Target, an archaeal HEPN domain-containing protein (possibly one domain of it): MDIESCLREGFLQKIKIERDLIEKELEEAKYDGGKAKRAFEEGDFKWSIVKSYYSMFHAARAVLFSLGLKERRHFAIRVVLEDLNAKGKLESRFISDFSAALGAREDANYRYTYSQETAAYLLRAAGDFLARMKRLAKKL

Starting binder, a nanobody (VHH): QVQLVESGGGLVQPRGSLRLSCAASGFKSPPLLFSWYRQAPGKEREMVSTILSNGNIMNYSDSVKGRFTISRDNAKNTVYLHMNSLKPEDTAVYYCNALDPNGWPWGQGTQVTVSS

This is the structural model for those sequences.
């Protein structure tokens, strides 16, 4: 599924590009990353995973907003990131990390499946992801 | 005081091999995660590979897949990066990083230079 299909089916919508909204998403990503770190240090690995995902979610939304796009479904974020990868603008690792974080959040909340190792990986991934999305949003 | 110390960098010919080591100290137990990053002059630091305390390898960057292998020895609190089929593009400072509730240290880095 591509961006045009997602727009046609209502999984993505076009929006006006507004710098303040982009910056707000980046600030929320940093905020949630801080909460993930605090949870991790306290041994709350479930909450650390959830907040790591939301840090990445907001970082990715900043990129979507920079493109004049907004997701109506979380999978549509991955579709946009895959398009950027196909254009040589984003490394595949970040798409893999976003997908892993989404799955890990669902496993933690629904299946009681979470580990300190997963929390550590996603916390590291969320930090790298935010830094990368900041650079990407700035260039778009 | 958690610390990481890298070693094993140096000058190597193309298609050569090198093993980097990173010794962790000050942790009460093996860190949950070790990563290798690298930074070439004028470029952004990039993650090379990550290994978890259970031995699972989470990622290799596309540029090193099939050539580099990460491993760890929890008894020695040490992570390794085995680099094979080295290319001039692999020239960089290599950093190790650990992530654990008790600390998130970075090493000082070790220079790898692949001369053509």
């Amino acid at each position: 599924m591509d961006i045009e299909s997602c727009l046609r089916e209502g999984f993505l919508q076009k929006i006006k590009i507004e710098r303040d909204l982009i910056e707000k998403e980046l600030e929320e990503a940093k905020y949630d990353g801080g909460k993930a770190k605090r949870a991790f240090e306290e041994g709350d690995f479930k909450w650390s995973i959830v907040k790591s995902y939301y840090s990445m979610f907001h970082a990715a939304r900043a990129v979507l907003f920079s493109l004049g796009l907004k997701e109506r479904r979380h999978f549509a974020i991955r579709v946009v990131l895959e398009d950027l990868n196909a254009k040589g603008k984003l490394e595949s690792r970040f798409i893999s990390d976003f997908s892993a974080a989404l799955g890990a959040r669902e496993d933690a909340n629904y299946r009681y499946t979470y580990s300190q190792e997963t929390a550590a990986y996603l916390l590291r991934a969320a930090g790298d992801f935010l830094a990368r999305m900041k650079r990407l949003a700035k260039k778009l | 005081q958690v610390q990481l110390v890298e070693s094993g960098g140096g000058l190597v010919q193309p298609r050569g091999s090198l093993r980097l080591s990173c010794a962790a100290s000050g942790f009460k137990s093996p860190p949950l995660l070790f990563s290798w990053y690298r930074q070439a002059p004028g470029k952004e630091r990039e993650m090379v590979s990550t290994i978890l305390s259970n031995g699972n390898i989470m990622n290799y960057s596309d540029s090193v897949k099939g050539r580099f292998t990460i491993s760890r020895d929890n008894a020695k609190n040490t992570v390794y990066l085995h680099m094979n089929s080295l290319k001039p593009e692999d020239t960089a400072v290599y950093y190790c990083n650990a992530l654990d509730p008790n600390g998130w240290p970075w090493g000082q880095g070790t220079q790898v230079t692949v001369s053509s």

The site is a largely helical surface of the target. Phe40, Phe45, Ala120, Tyr121 and Leu123 offer nonpolar surface, among polar and charged residues including Lys37, Glu41, Arg93, Gln116, Glu117, Arg124, Asp128 and Arg135. The nanobody meets it with all three CDR loops and part of its framework. Residues are numbered sequentially along each chain, without an antibody numbering scheme.

All structures and effects on binding are computed by a model, not measured. Each trial mutates the best design so far and is compared with it.

## Trial 1: L32I/D100Q

The L32I/D100Q pair is predicted to weaken binding. In CDR1, Ile32 keeps the leucine's contacts with target Phe40, Gln116 and Ala120 and adds Glu117. In CDR3, Gln100 only grazes target Phe40, as the aspartate does.

Elsewhere, binder Glu44 gains a salt bridge to target Arg135, but binder Leu99 loses target Arg124 and binder Pro101 loses target Phe45. The looser CDR3 packing may outweigh the gains. The starting design is retained.

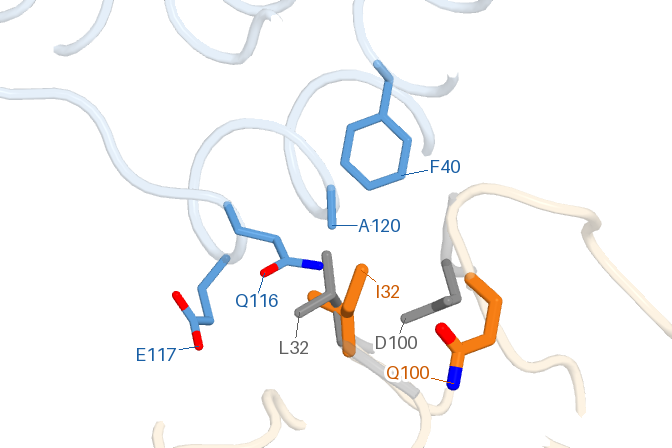
L32I/D100Q near target Phe40, Gln116, Glu117 and Ala120, with old side chains in gray, new ones in orange and target residues in blue. These views use one predicted model apiece and draw its polar contacts as dashes; the text follows the consensus of the predictions, so the two can differ.

## Trial 2: N54H/L99F

Predicted binding is weaker with N54H/L99F. In CDR2, His54 turns a marginal contact with target Glu117 into packing and a backbone hydrogen bond, and binder Ser53 gains a backbone hydrogen bond to the same glutamate.

In CDR3, however, Phe99 retains target Phe40 and Ala120 while losing Leu123 and Arg124, and binder Pro101 leaves target Phe45. The ring may be too bulky to sit where the leucine does. Neither mutation is kept.

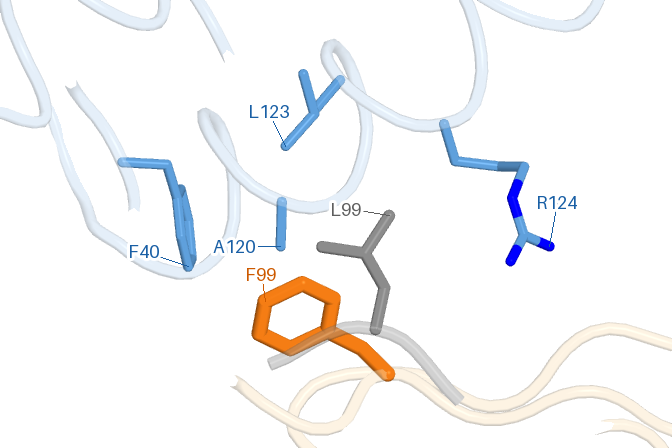
L99F with target Phe40, Ala120, Leu123 and Arg124.

## Trial 3: L32V/L33I

Together, L32V and L33I are predicted to be harmful. The shorter Val32 touches target Gln116, Glu117 and Ala120 but no longer reaches Phe40. Next to it, Ile33 stays against target Ala120 and trades Tyr121 for Arg124. CDR1 thus gives up its packing against both aromatic rings, a plausible cause of the decline. The starting design stands.

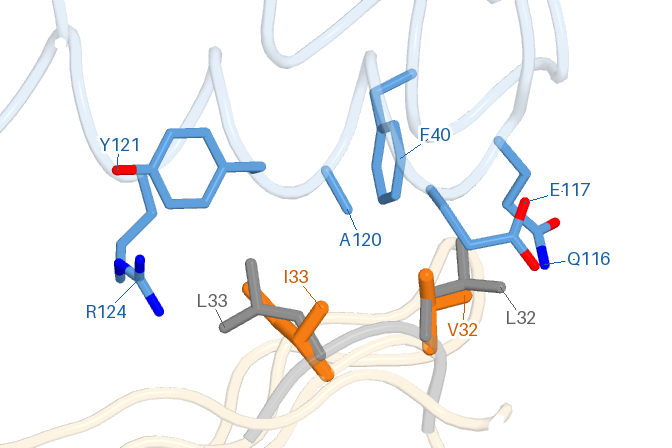
L32V/L33I with target Phe40, Gln116, Glu117, Ala120, Tyr121 and Arg124.

## Trial 4: L32Y/L99D

L32Y/L99D is predicted to destabilize the complex severely. The variant cannot be placed reliably on the target, so its contacts are unknown. Both original leucines lie against target Phe40 and Ala120. Burying an aspartate's charge there would probably be costly, and the tyrosine's hydroxyl might also lack a partner, but the two effects cannot be separated. The pair is dropped.

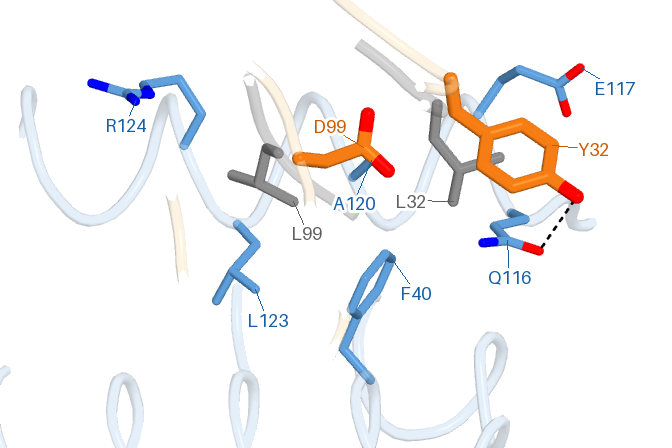
L32Y/L99D with target Phe40, Gln116, Ala120, Leu123 and Arg124.

## Trial 5: N97I/P101L

With N97I/P101L, both in CDR3, predicted binding is weaker. Ile97 rests against target Arg124 but cannot form the asparagine's hydrogen bond to it. Leu101 keeps the proline's contacts with target Phe40 and Phe45 and loses Glu41.

Other contacts shift as well: binder Leu52 gains target Tyr121, binder Trp104 exchanges target Lys37 for Arg124, and binder Leu99 loses that arginine. The missing hydrogen bond and a loop no longer stiffened by proline are both possible causes. The starting design remains the best so far.

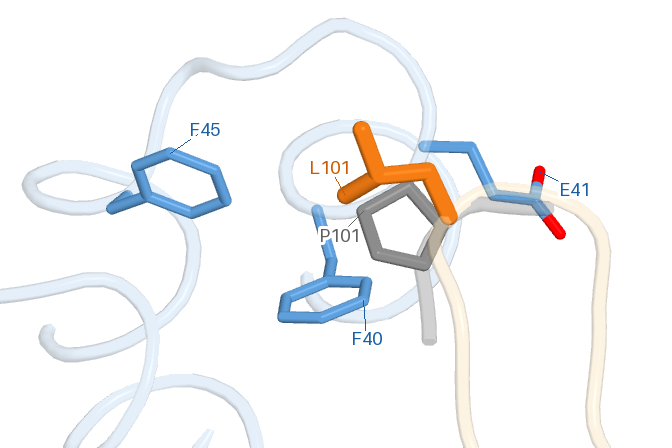
P101L with target Phe40, Glu41 and Phe45.

## Trial 6: L32F/D100N

The combination L32F/D100N is predicted to strengthen binding. Phe32 preserves the contacts with target Phe40, Gln116 and Ala120 and extends to Phe45. Its larger nonpolar ring seems well suited to this pair of target phenylalanines.

Asn100 still only brushes target Phe40, but the mutation removes a negative charge from a loop that passes near target Glu41. Either change could account for the gain. Both are carried forward in the new best design so far.

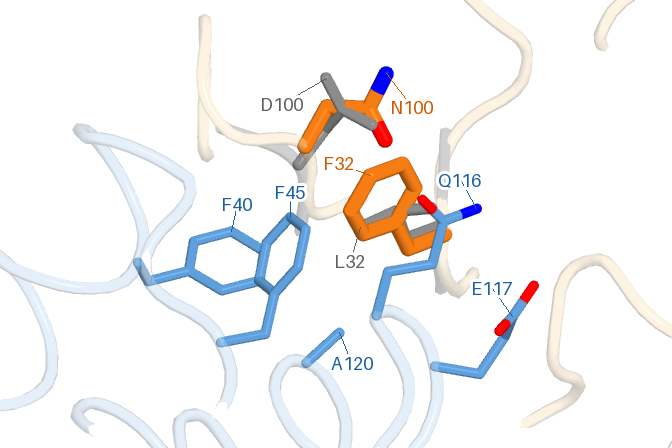
L32F/D100N with target Phe40, Phe45, Gln116, Glu117 and Ala120.

## Trial 7: M58L/N100D

M58L/N100D is predicted to be highly damaging, and no dependable binding arrangement emerges. Met58 in CDR2 lies against target Tyr121, and a branched leucine may follow that ring less readily than a flexible methionine. N100D restores the negative charge in CDR3, although the starting design forms an interface with that same aspartate. The cause is unresolved, and the trial 6 design is retained.

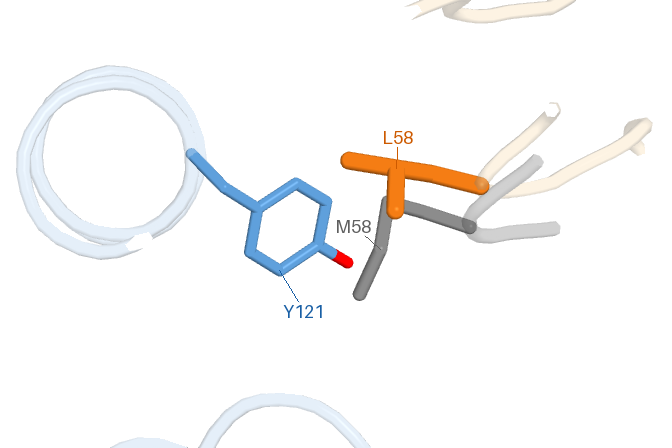
M58L with target Tyr121.

## Trial 8: L52R/N100Q

Predicted binding is much weaker for L52R/N100Q, which also has no trustworthy modelled position on the target. Leu52 in CDR2 contacts target Glu117, so an arginine could in principle form a salt bridge, but its length may instead crowd the loop. Gln100 lengthens a side chain that has little contact with the target. Neither can be singled out, and both are discarded.

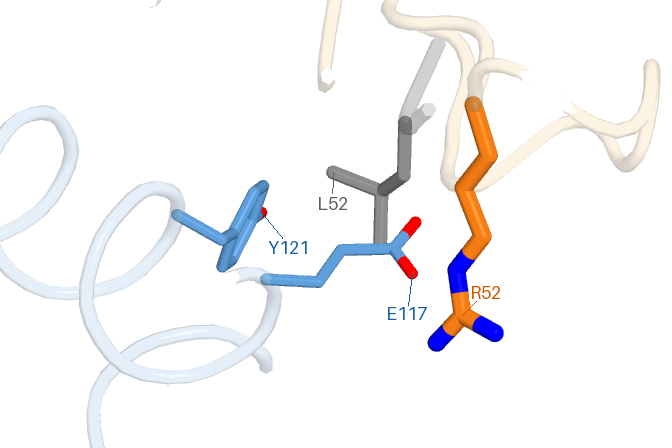
L52R with target Glu117 and Tyr121.

## Trial 9: L33I/L99V

L33I/L99V is predicted to be advantageous. Ile33 holds the leucine's contacts with target Ala120 and Tyr121, whereas in trial 3, beside Val32, it loses the tyrosine. Its fit therefore appears to depend on its neighbors.

The smaller Val99 keeps target Phe40 and Ala120 and releases Leu123, while binder Trp106 in the framework newly meets target Arg124. The two β-branched side chains may settle more comfortably around Ala120 alongside binder Phe32, though their separate contributions are unknown. This variant becomes the best design so far.

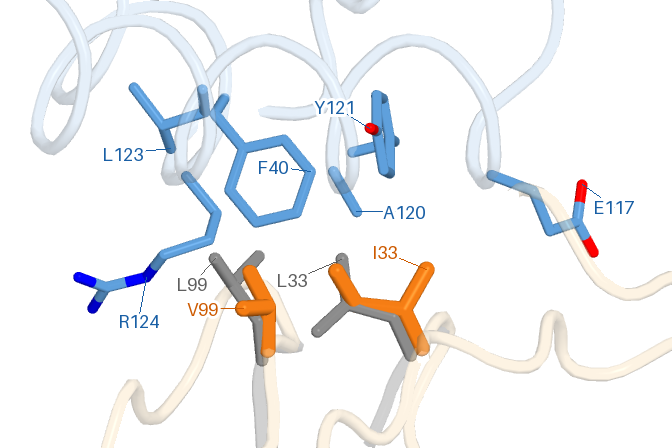
L33I/L99V with target Phe40, Ala120, Tyr121, Leu123 and Arg124.

## Trial 10: N97L/P101N

The mutations N97L/P101N are predicted to weaken binding sharply. Leu97 replaces the hydrogen bond to target Arg124 with simple packing, and the polar Asn101 touches Phe40 but loses Glu41 and Phe45. Binder Trp104 picks up target Glu41, while binder Trp106 leaves target Arg124.

As in trial 5, the hydrogen bond and the proline disappear together, so either or both may matter. The trial 9 design stands.

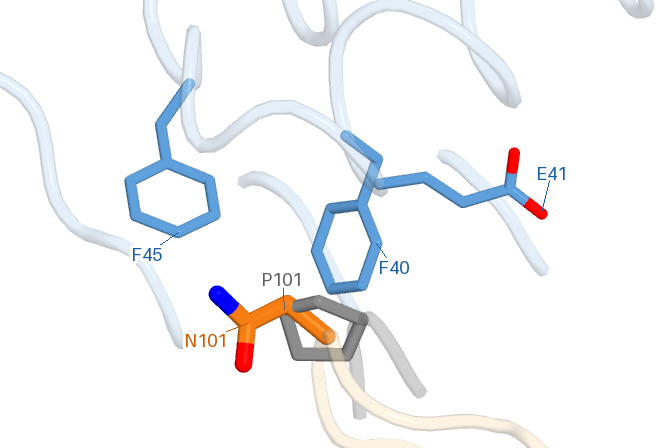
P101N with target Phe40, Glu41 and Phe45.

## Trial 11: F32H/T50W

F32H/T50W is predicted to be very harmful, leaving the nanobody's placement uncertain. By this stage Phe32 contacts target Phe40, Phe45, Gln116, Glu117 and Ala120, and a smaller, more polar histidine would probably cover the nonpolar parts less well. In CDR2, tryptophan may be too large for the space Thr50 occupies against target Tyr121. Neither is adopted.

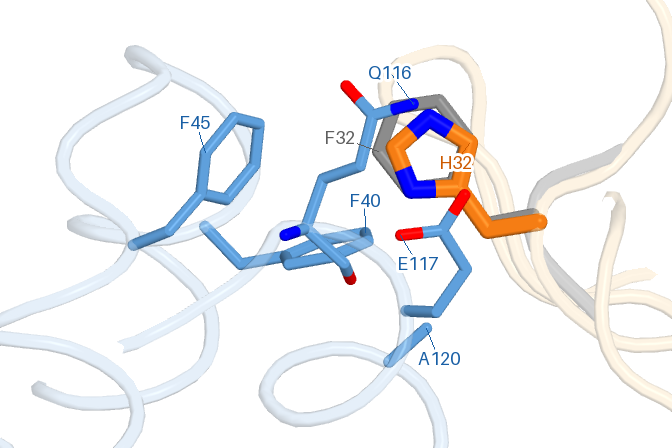
F32H, with the variant laid onto the earlier design's pose, beside target Phe40, Phe45, Gln116, Glu117 and Ala120.

## Trial 12: I33L/N100D

Restoring two starting residues with I33L/N100D is predicted to destabilize the complex markedly. The contacts do not explain this: Leu33 meets target Ala120 and Tyr121 just as isoleucine does, and Asp100 remains at the fringe of target Phe40. N100D also features in the large predicted loss of trial 7, which suggests an unfavorable charge without isolating it. Ile33 and Asn100 stay.

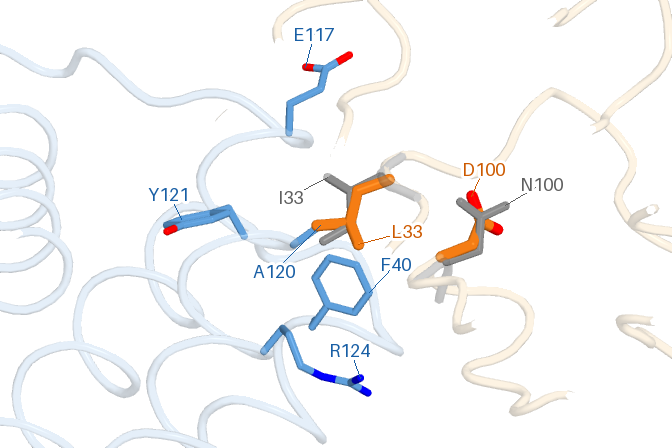
I33L/N100D with target Phe40, Glu117, Ala120, Tyr121 and Arg124.

## Trial 13: S53V/P101E

For S53V/P101E, predicted binding is far weaker, and the modelled complex is too uncertain to yield contacts. Valine lacks the hydroxyl with which binder Ser53 can hydrogen-bond to target Glu117. Glutamate at position 101 would bring a negative charge to target Phe40 and Phe45, close to the like charge of Glu41. Both are plausible liabilities, and the best design so far is unchanged.

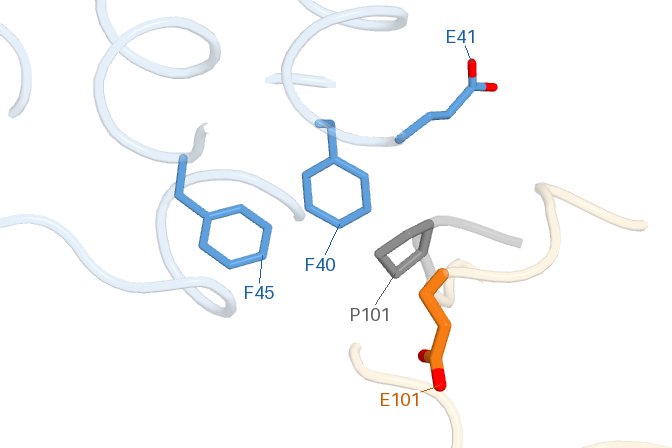
P101E with target Phe40, Glu41 and Phe45.

## Trial 14: S53R/P101W

S53R/P101W is predicted to be strongly damaging. Arg53 replaces the serine's hydrogen bond with packing and a salt bridge to target Glu117, a seemingly good match. Trp101, however, shifts to target Gly43 and Phe45, leaving Phe40 and Glu41, and binder Phe32 loses target Phe45.

The bulky indole may disrupt the packing around the target's phenylalanines by more than a surface salt bridge can repay. The pair is not kept.

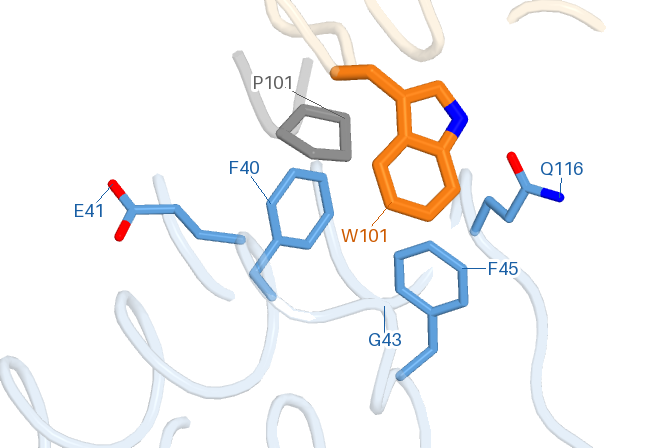
P101W with target Phe40, Glu41, Gly43 and Phe45.

## Trial 15: F32T/T50M

A large predicted weakening of binding follows F32T/T50M. Thr32 forms a hydrogen bond to target Gln116 and stays by Glu117 and Ala120, but it loses both Phe40 and Phe45. Met50 keeps target Tyr121 and reaches Arg124, to which binder Tyr37 gains a hydrogen bond.

Meanwhile, binder Met47, Leu52 and Trp106 lose target Arg93, Glu117 and Arg124, respectively. The new hydrogen bonds apparently do not make up for the lost packing, and the variant is set aside.

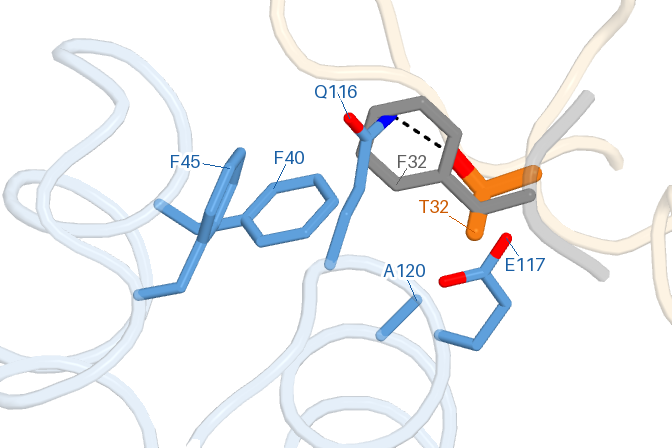
F32T with target Phe40, Phe45, Gln116, Glu117 and Ala120.

## The final design

The best design overall comes from trial 9 and carries L32F/L33I/L99V/D100N. Its predicted binding is much stronger than that of the starting design, and its interface is modelled with confidence.

Final sequence: QVQLVESGGGLVQPRGSLRLSCAASGFKSPPFIFSWYRQAPGKEREMVSTILSNGNIMNYSDSVKGRFTISRDNAKNTVYLHMNSLKPEDTAVYYCNAVNPNGWPWGQGTQVTVSS

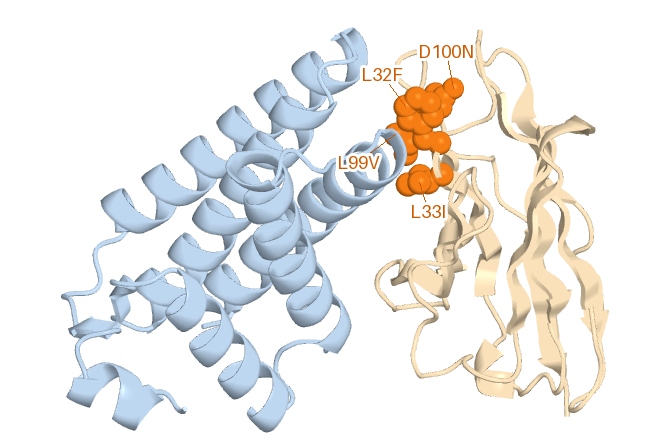
The final complex, with the target in pale blue, the binder in pale orange and the side chains that differ from the start as orange spheres.

## What the target favors

The predictions favor close nonpolar packing over target Phe40, Phe45, Ala120 and Tyr121. The preferred binder has phenylalanine at position 32 and proline at 101 against both target phenylalanines, with compact isoleucine at 33 and valine at 99 around Ala120. At position 100, which makes little contact, it has neutral asparagine.

Around this core, the favored design hydrogen-bonds through binder Ser53 to target Glu117, Asn59 to Tyr121, Asn97 to Arg124 and Tyr37 to Asp128, and binder Glu44 forms a salt bridge with target Arg135. Binder Thr50 and Met58 flank target Tyr121, while binder Trp104 covers target Lys37 and Leu123 and binder Trp106 meets target Arg124.

Because every trial pairs two mutations, single-position preferences are inferences. With that limit, the predictions argue against small or polar residues at binder position 32, a large ring or a charge at 99, and larger side chains at 50. They also discourage acidic residues at 99 to 101 and the replacement of Asn97 or Pro101. In these trials, an added hydrogen bond or salt bridge never brings a predicted gain when packing against target Phe40 or Phe45 is lost.